# Fitting a nanobody to a strand and its neighbouring helix

How does a binder hold a surface that mixes exposed backbone, greasy side chains and charge? Our target, a ribosomal subunit interface protein from Sutterellaceae, poses that problem where a strand runs beside a helix. Backbone groups need well-aligned hydrogen bonds, hydrophobic side chains need a matching shape, and arginines need compensation for any water they give up.

Target sequence: MTAQIVFHGINRSAAVEAAVNEKLEGLAKFDNQIGPCKVTVTQEGHQTMGPFTIRVDLVASGRNLIVTRTNQDVMAALTESFDTIRRSVVEEADKRRQH

Starting nanobody: DVQLVESGGGLVQPGGSLRLSCAASGFTISDYVMGWFRQAPGKEREFIGAIMPGLNFVYYAVSEKGRFTISRDNSKNTLYLQMNSLRPEDTAVYYCAAADSEVISNNADDWDYWGQGTLVTVSS

In silico complex, binder last:
């Protein structure tokens, strides 16, 4: 599965795209109804320097989830964003099992 | 006891503005995802937007087209919705909601606490 990826103020990066798609595939271990994903990468700084803001819009099990994280390092922002989404997915699965 | 109380609704002419308030008690709003929904007659509840806990990041639903602004005042434990350039199709009951979450969700079922709502009528 692949995400729609949008770059603002920064050139398209194959490394960022690969990391996004790897993290998206990793979510399937926790939710078998992963739907459309859009990732927006925004450079807030100047001249290819940070900070960078990652916004993830994800459909998972009928829910639209939105997360944003900002970091000096674009890959750290990406990791933080997807780790947050994973926690939400896992937390929702745990709530359902307790019922 | 957790409570959310909306206020500021009323009758307004097209093109007008209103500022809605949501006073929270029983919890600290900066610790929660806080958001606004609305429900027009005969329709499902519609997500307007939300603000992340501890951050000034605000996410708006695509459909609102930049006319609405969400803010909060942590010293008053109050969430706001500033609505500008109002149109008849904005007529709805507006709801404040809170979620114990690290993410924003546009699904009403993911929200833990709800206000009673305040009616906004946009009519000439």
């Amino acid at each position: 599965m692949t995400a729609q990826i949008v770059f603002h103020g920064i050139n398209r990066s194959a490394a960022v795209e690969a990391a996004v798609n790897e993290k998206l595939e990793g979510l399937a271990k926790f939710d078998n109804q992963i739907g459309p994903c859009k990732v927006t990468v925004t450079q807030e700084g100047h001249q290819t320097m940070g900070p960078f803001t990652i916004r993830v819009d994800l459909v998972a099990s009928g829910r639209n989830l939105i997360v944003t994280r900002t970091n000096q390092d674009v890959m750290a922002a990406l990791t933080e964003s997807f780790d947050t989404i994973r926690r939400s997915v896992v937390e929702e699965a745990d709530k359902r099992r307790q019922h | 006891d957790v409570q959310l109380v909306e206020s500021g609704g009323g009758l307004v002419q097209p093109g007008g503005s209103l500022r809605l308030s949501c006073a929270a008690s029983g919890f600290t709003i900066s610790d929660y995802v806080m958001g606004w929904f609305r429900q027009a007659p005969g329709k499902e509840r519609e997500f307007i937007g939300a603000i992340m806990p501890g951050l000034n990041f605000v996410y708006y639903a695509v459909s609102e087209k930049g006319r609405f602004t969400i803010s909060r005042d942590n010293s008053k434990n109050t969430l706001y919705l500033q609505m500008n350039s109002l149109r008849p199709e904005d007529t709805a009951v507006y709801y404040c909601a809170a979620a114990d979450s690290e993410v924003i969700s546009n699904n009403a079922d993911d929200w833990d606490y709800w206000g009673q709502g305040t009616l906004v009528t946009v009519s000439s």

Residues are numbered sequentially along each chain, without an antibody numbering scheme. At the start, the binder's CDR3 loop pairs with the target strand at Asn64 and Ile66 and reaches Arg87 and Ser88 on the helix, while CDR2 rests on target Arg55, Ile66 and Thr68.

Every structure and outcome here comes from predicting and comparing interfaces by computer, and none is measured. Each mutant carries replacements in the binder and is compared with the parent, the best design so far.

## Y59V+E102Y

Q: What happens if Tyr59 in CDR2 shrinks to valine and Glu102 in CDR3 becomes tyrosine?

A: The mutant ranks lower. In the parent, Tyr59 lies against target Arg55 and Ile66, and Glu102 forms a salt bridge with target Arg87. The model cannot place the mutant reliably, so lost reach and lost charge are only plausible explanations.

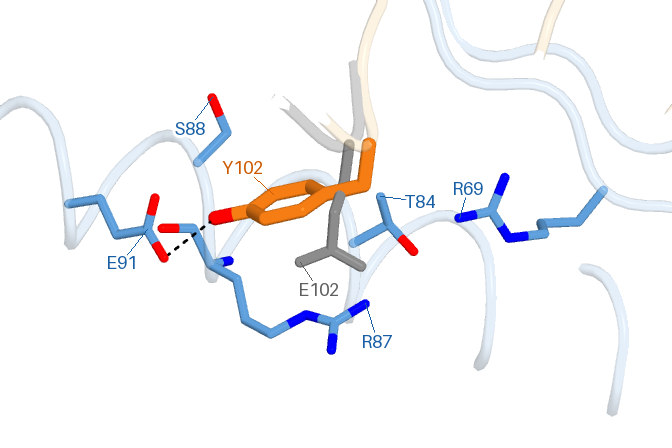
E102Y near target Arg69, Thr84 and Arg87, with the old side chain gray, the new one orange and target residues blue. In every panel, a dashed line is a polar contact in that particular model; the text follows the consensus of the predictions, so the two can differ.

## E102Y+I104V

Q: Suppose the same tyrosine comes with valine in place of CDR3's Ile104. How does that fare?

A: It underperforms in silico, and its pose is uncertain. The parent's Ile104 meets target Ile66 through both backbone hydrogen bonding and packing. Valine offers less surface, but the missing charge at binder position 102 could equally be responsible.

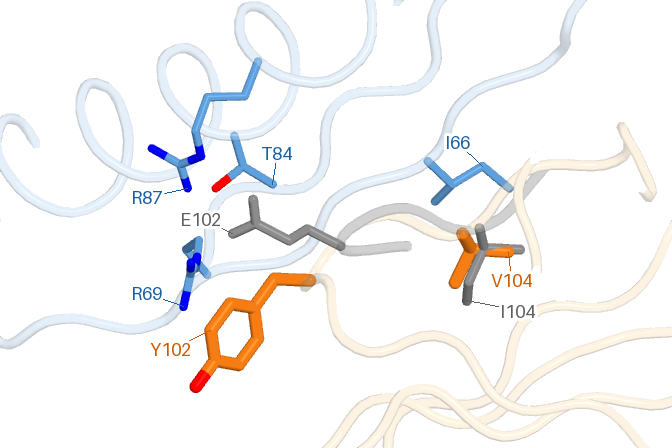
E102Y+I104V with target Ile66, Arg69, Thr84 and Arg87.

## S105G+N106G

Q: What if Ser105 and Asn106 in CDR3 both become glycine?

A: This mutant is far less likely to bind, by the model. Ser105 only grazes target Asn64 and Leu65, whereas Asn106 sits against Asn64 and hydrogen-bonds to its backbone. No dependable pose emerges for the mutant. Adjacent glycines probably loosen a segment that must lie in register with the target strand.

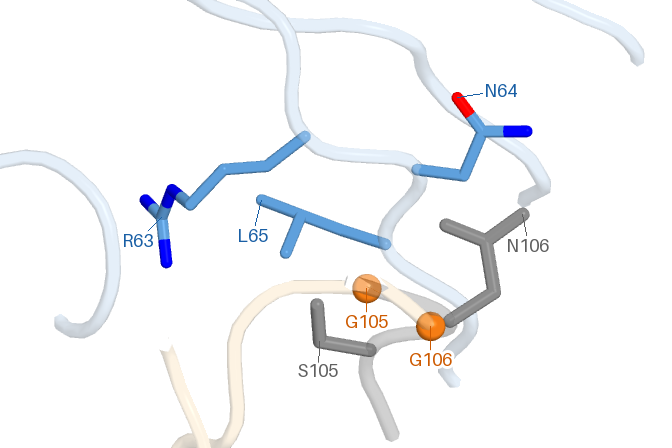
S105G+N106G laid onto the parent's pose, beside target Arg63, Asn64 and Leu65.

## N106D

Q: Aspartate is nearly the shape of asparagine but carries a negative charge. What does it do at binder position 106?

A: The mutant ranks far higher and becomes the parent. Asp106 keeps the backbone hydrogen bonds and packing with target Asn64 and adds a hydrogen bond to that residue's side chain. Elsewhere, binder Phe57 gains contact with target Arg55 and Ile66, and binder Glu102 with target Thr84. A carboxylate is a strong acceptor and may also suit the nearby target Arg63, so it plausibly helps seat the whole interface.

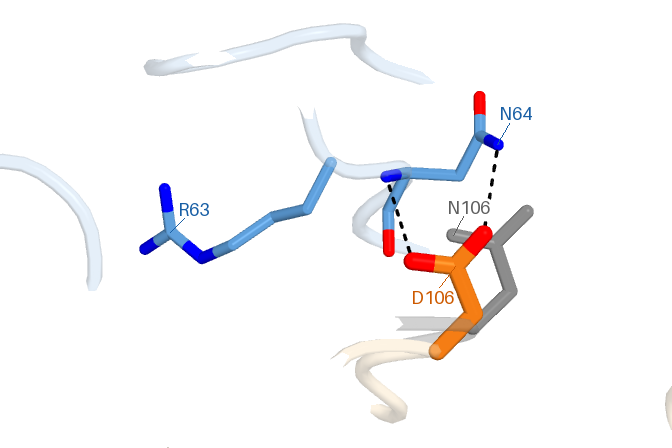
N106D beside target Arg63 and Asn64.

## Y59E+D106T

Q: Now Tyr59 becomes glutamate and Asp106 becomes threonine. What comes of moving the acid from CDR3 to CDR2?

A: The parent outperforms this mutant in silico. Glu59 preserves the packing on target Arg55 and Ile66, adding a salt bridge to Arg55 and a hydrogen bond to Thr68. Thr106 keeps main-chain pairing and packing with target Asn64 but loses aspartate's other hydrogen bonds. That loss may outweigh the new CDR2 contacts.

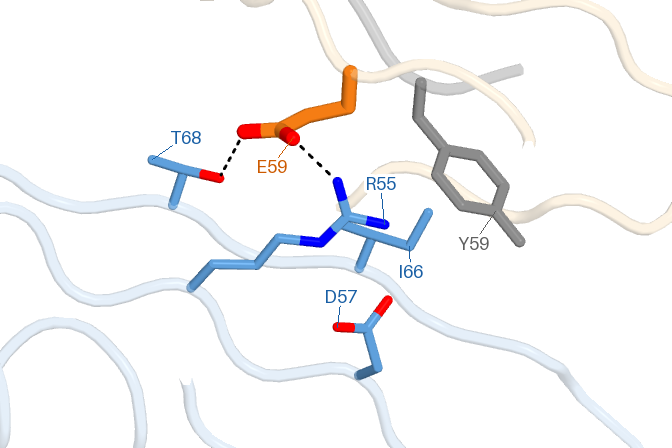
Y59E among target Arg55, Asp57, Ile66 and Thr68.

## E102S+D110I

Q: How does CDR3 respond when Glu102 becomes serine and Asp110 becomes isoleucine?

A: By the model, binding becomes much less likely. Glu102 bridges to target Arg69 and Arg87 in this parent, and Asp110 to target Arg63. Ser102 hardly reaches the surface, and Ile110 leans on target Glu92 and Lys95. Binder Ser105 and Asn107 gain hydrogen bonds to Glu92, which apparently cannot make up for the lost ion pairs.

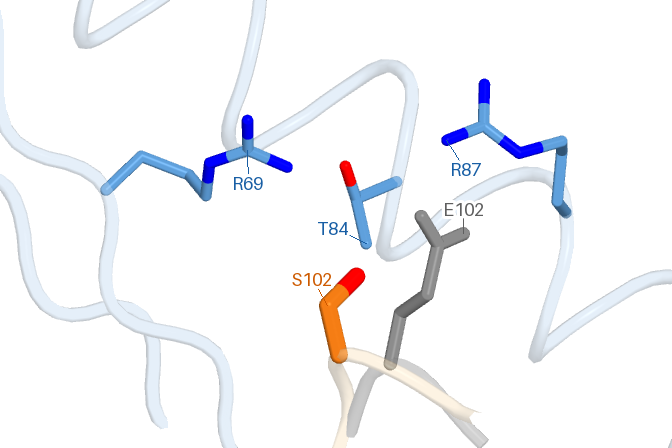
E102S facing target Arg69, Thr84 and Arg87.

## F57Y+S105V

Q: What if Phe57 in CDR2 gains a hydroxyl as tyrosine, while Ser105 becomes valine?

A: The pair ranks far lower. Phe57 lies across target Arg55, Ile66 and Thr68; Tyr57 hydrogen-bonds to Arg55 but keeps only the packing against Thr68. Val105 presses on target Arg63 and Leu65, which serine merely brushed. Reduced ring packing or crowding beside the strand could each be the cost.

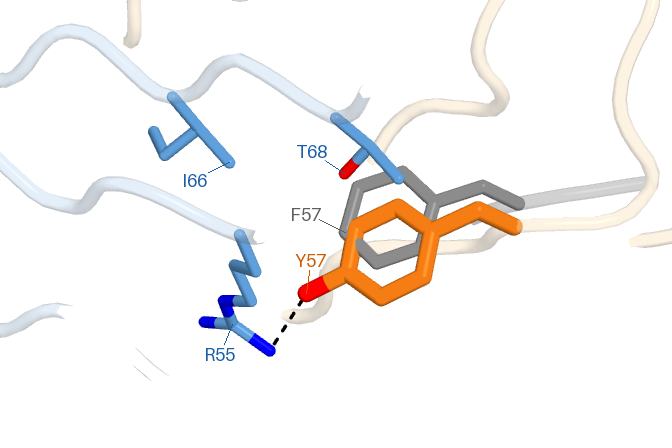
F57Y beside target Arg55, Ile66 and Thr68.

## F57L+D110T

Q: And if Phe57 becomes leucine, with threonine replacing Asp110?

A: The mutant underperforms by a wide margin in silico. Leu57 retains target Thr68 but no longer covers Arg55 or Ile66. Thr110 touches target Glu92 and gives up the salt bridge to Arg63. Removing an acid near Glu92 should ease repulsion, yet any relief seems small beside the combined losses.

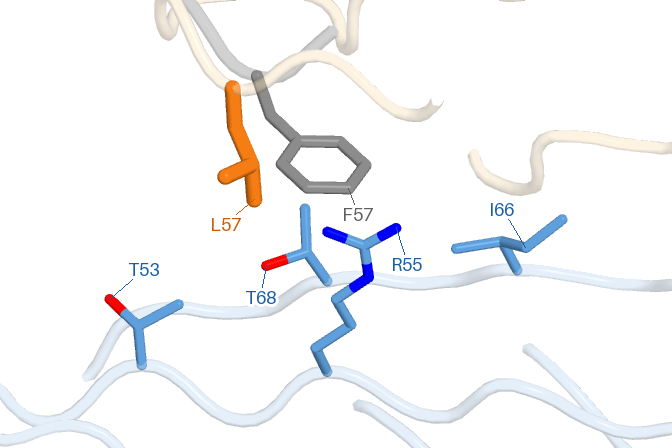
F57L with target Thr53, Arg55, Ile66 and Thr68.

## L55F+Y59S

Q: Within CDR2, Leu55 grows to phenylalanine and Tyr59 shrinks to serine. Where does this mutant land?

A: It ranks below the parent. Leu55 scarcely meets target Thr68, while Phe55 reaches Arg69. Ser59 keeps target Ile66 but lets go of Arg55, and binder Phe57 trades target Arg55 and Ile66 for Thr70. The loop appears to shift into a poorer fit.

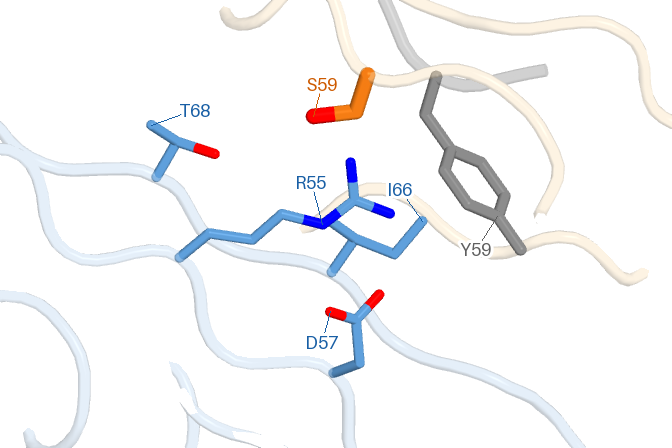
Y59S near target Arg55, Asp57, Ile66 and Thr68.

## Y59L+D106H

Q: What do leucine for Tyr59 and histidine for Asp106 do together?

A: They make the design far less likely to bind, by the model. The parent's Tyr59 covers target Arg55 and Ile66, and Asp106 bonds to target Asn64. The mutant's placement is too uncertain to read, but a bulkier, mostly neutral histidine is unlikely to reproduce the carboxylate's bonding.

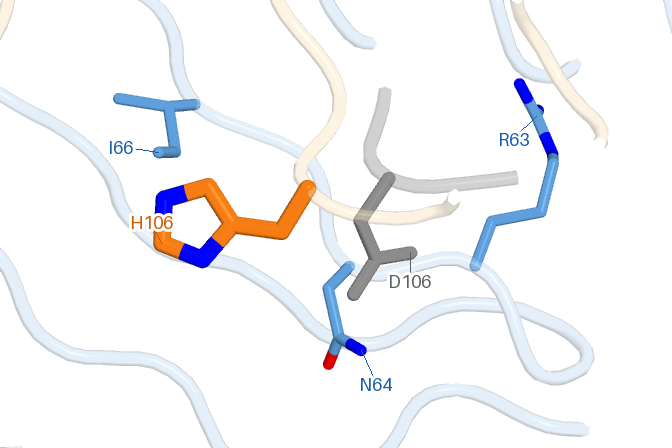
D106H beside target Arg63, Asn64 and Ile66.

## E102D+D106G

Q: Suppose Glu102 shortens to aspartate and Asp106 becomes glycine. What follows?

A: A far lower ranking follows, with no trustworthy pose. Aspartate keeps the charge at position 102 but may fall short of target Arg69 and Arg87. Glycine has no side chain to offer target Asn64, so the result cannot be assigned to acid length alone.

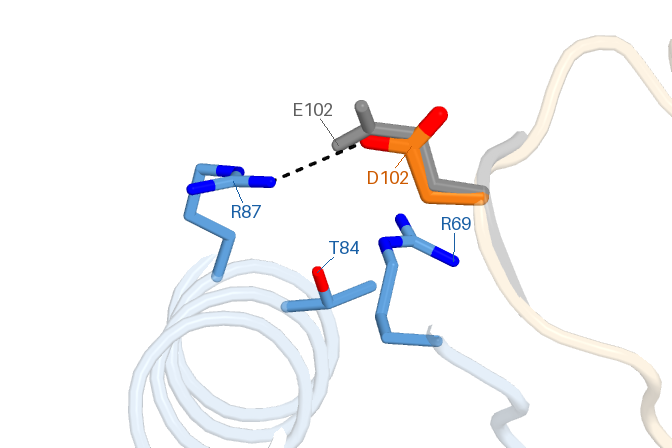
E102D facing target Arg69, Thr84 and Arg87.

## I104L

Q: Leucine is an isomer of isoleucine. Does the model distinguish them at binder position 104?

A: It does, and leucine ranks lower. Both residues pair with the backbone of target Ile66 and rest against that residue, and binder Val103 even gains contact with target Leu65. The contacts do not explain the drop. Isoleucine's branching near the backbone favors extended strands, which may matter here.

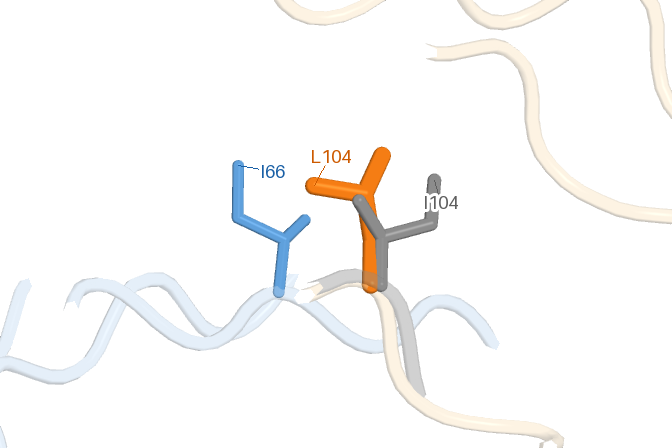
I104L against target Ile66.

## F57I+D106I

Q: What if isoleucine replaces both Phe57 and Asp106?

A: In silico the mutant underperforms heavily, and the model finds no convincing way to seat it. It lacks the ring that spans target Arg55, Ile66 and Thr68, as well as the carboxylate that bonds to target Asn64. Presumably a branched hydrocarbon stands in poorly for one or both.

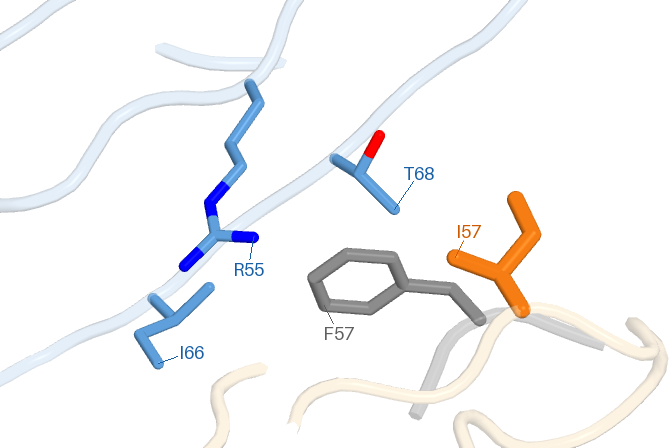
F57I near target Arg55, Ile66 and Thr68.

## M52L+W111Y

Q: Met52 in CDR2 becomes leucine, and Trp111 in CDR3 becomes tyrosine. How does the pair compare?

A: It outperforms the parent in silico, and both replacements are carried forward. Met52 rests on target Thr68, whereas Leu52 rests on Val67, and binder Val103 gains target Leu65. Neither residue at position 111 makes lasting contact with the target. Leucine against valine is a reasonable hydrophobic match, though an indirect effect of Tyr111 remains possible.

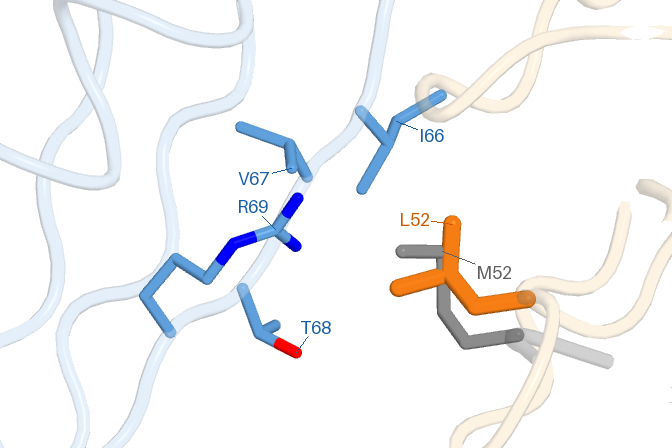
M52L along target Ile66, Val67, Thr68 and Arg69.

## L55Q+N107S

Q: What happens with glutamine for Leu55 in CDR2 and serine for Asn107 in CDR3?

A: This mutant is more likely to bind, by the model, and takes over as parent. Where leucine only skims target Thr68, Gln55 hydrogen-bonds to both its backbone and its side chain. Ser107 lies against target Arg63, as asparagine did. The new polar contacts are the likelier explanation, but neither replacement is tested alone.

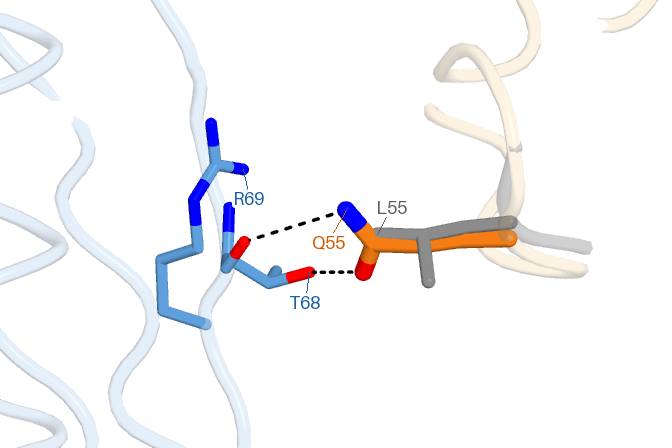
L55Q beside target Thr68 and Arg69.

## D31T+V58P

Q: What should we expect from threonine for Asp31 in CDR1 and proline for Val58 in CDR2?

A: The mutant ranks lower. Neither position holds the target steadily, before or after, but binder Phe57 loses its packing on target Arg55, Ile66 and Thr68. Proline restricts the backbone and may pull the neighbouring ring out of place.

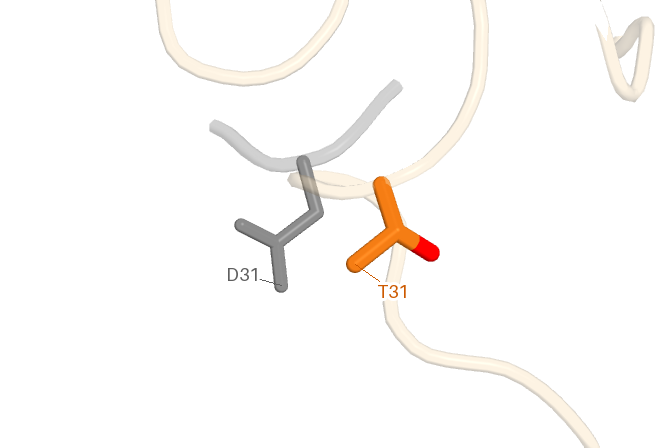
D31T, with no target residue close enough to draw.

## A108P

Q: What does proline do in place of Ala108 in CDR3?

A: The ranking is essentially unchanged, and the parent stays. Neither alanine nor proline makes sustained contact with the target, and this part of the loop seems to accept the restriction.

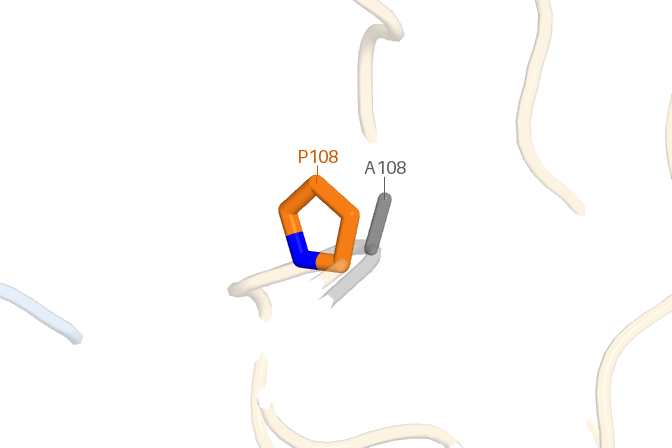
A108P, with no target residue within drawing distance.

## S30N

Q: And asparagine in place of Ser30 in CDR1?

A: The mutant is about as likely to bind as the parent, by the model, and is not kept. Neither side chain engages the target consistently, so this probably exchanges one solvent-facing polar group for another.

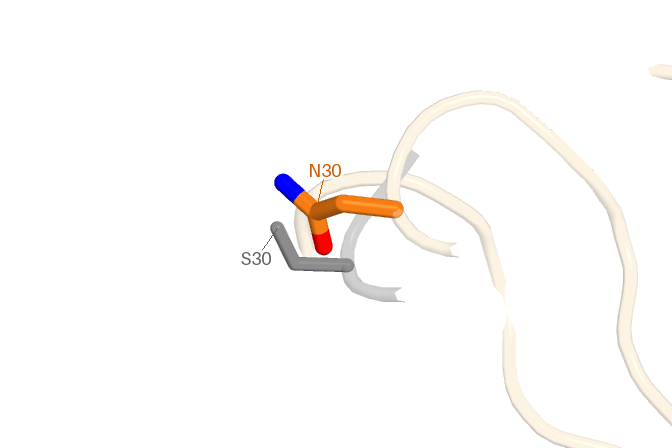
S30N, with no target residue near enough to show.

## I104M+S105F

Q: What if Ile104 becomes methionine and its neighbour Ser105 becomes phenylalanine?

A: The mutant ranks far below the parent, and its position on the target is unresolved. In the parent, Ile104 pairs with target Ile66, while Ser105 lightly touches Arg63, Asn64 and Leu65. A flexible methionine followed by a bulky ring may disturb that close approach of backbones.

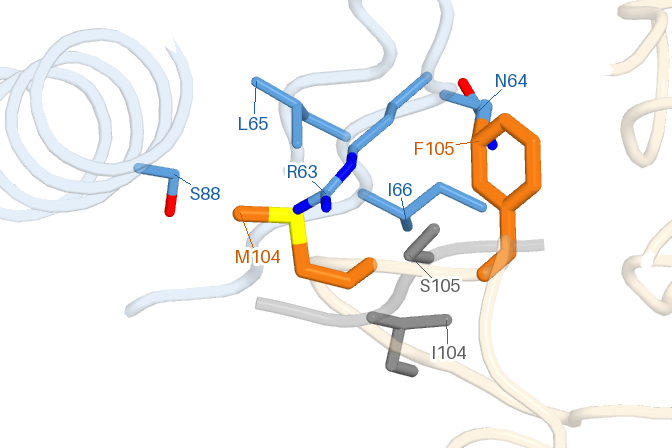
I104M+S105F among target Arg63, Asn64, Leu65, Ile66 and Ser88.

## What this target wants from a binder

The best design of the series carries M52L+L55Q+N106D+N107S+W111Y. It ranks far higher than the start, and its interface is predicted with confidence.

Final nanobody: DVQLVESGGGLVQPGGSLRLSCAASGFTISDYVMGWFRQAPGKEREFIGAILPGQNFVYYAVSEKGRFTISRDNSKNTLYLQMNSLRPEDTAVYYCAAADSEVISDSADDYDYWGQGTLVTVSS

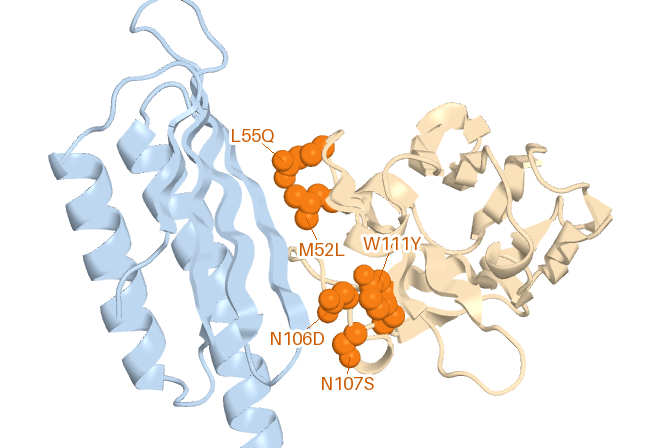
The whole final complex, target pale blue and binder pale orange, with side chains that differ from the start as orange spheres.

The predictions favor a CDR3 that pairs backbone to backbone with target Asn64 and Ile66. The clearest evidence comes from single replacements in the binder: aspartate far outranks asparagine at 106, and isoleucine outranks leucine at 104. Between them the small Ser105 is retained, while Val103 fills the space against target Leu65, Val67, Thr84 and Ser88.

Around this core, the favored designs meet arginines with acids: binder Glu102 faces target Arg69 and Arg87, and binder Asp110 faces target Arg63. In CDR2 they keep the aromatic Phe57 and Tyr59 over target Ile66, put hydrophobic Leu52 on target Val67, and offer the amide of Gln55 to target Thr68. These preferences rest on paired replacements and are less certain.

The predictions disfavor mutants that remove those acids or rings, put glycine or extra bulk into the strand-pairing segment, or carry proline at binder position 58. The replacements tried at binder positions 30 and 108 make little difference. New contacts appear in several lower-ranked mutants too, so weigh each gain against what the rest of the interface gives up.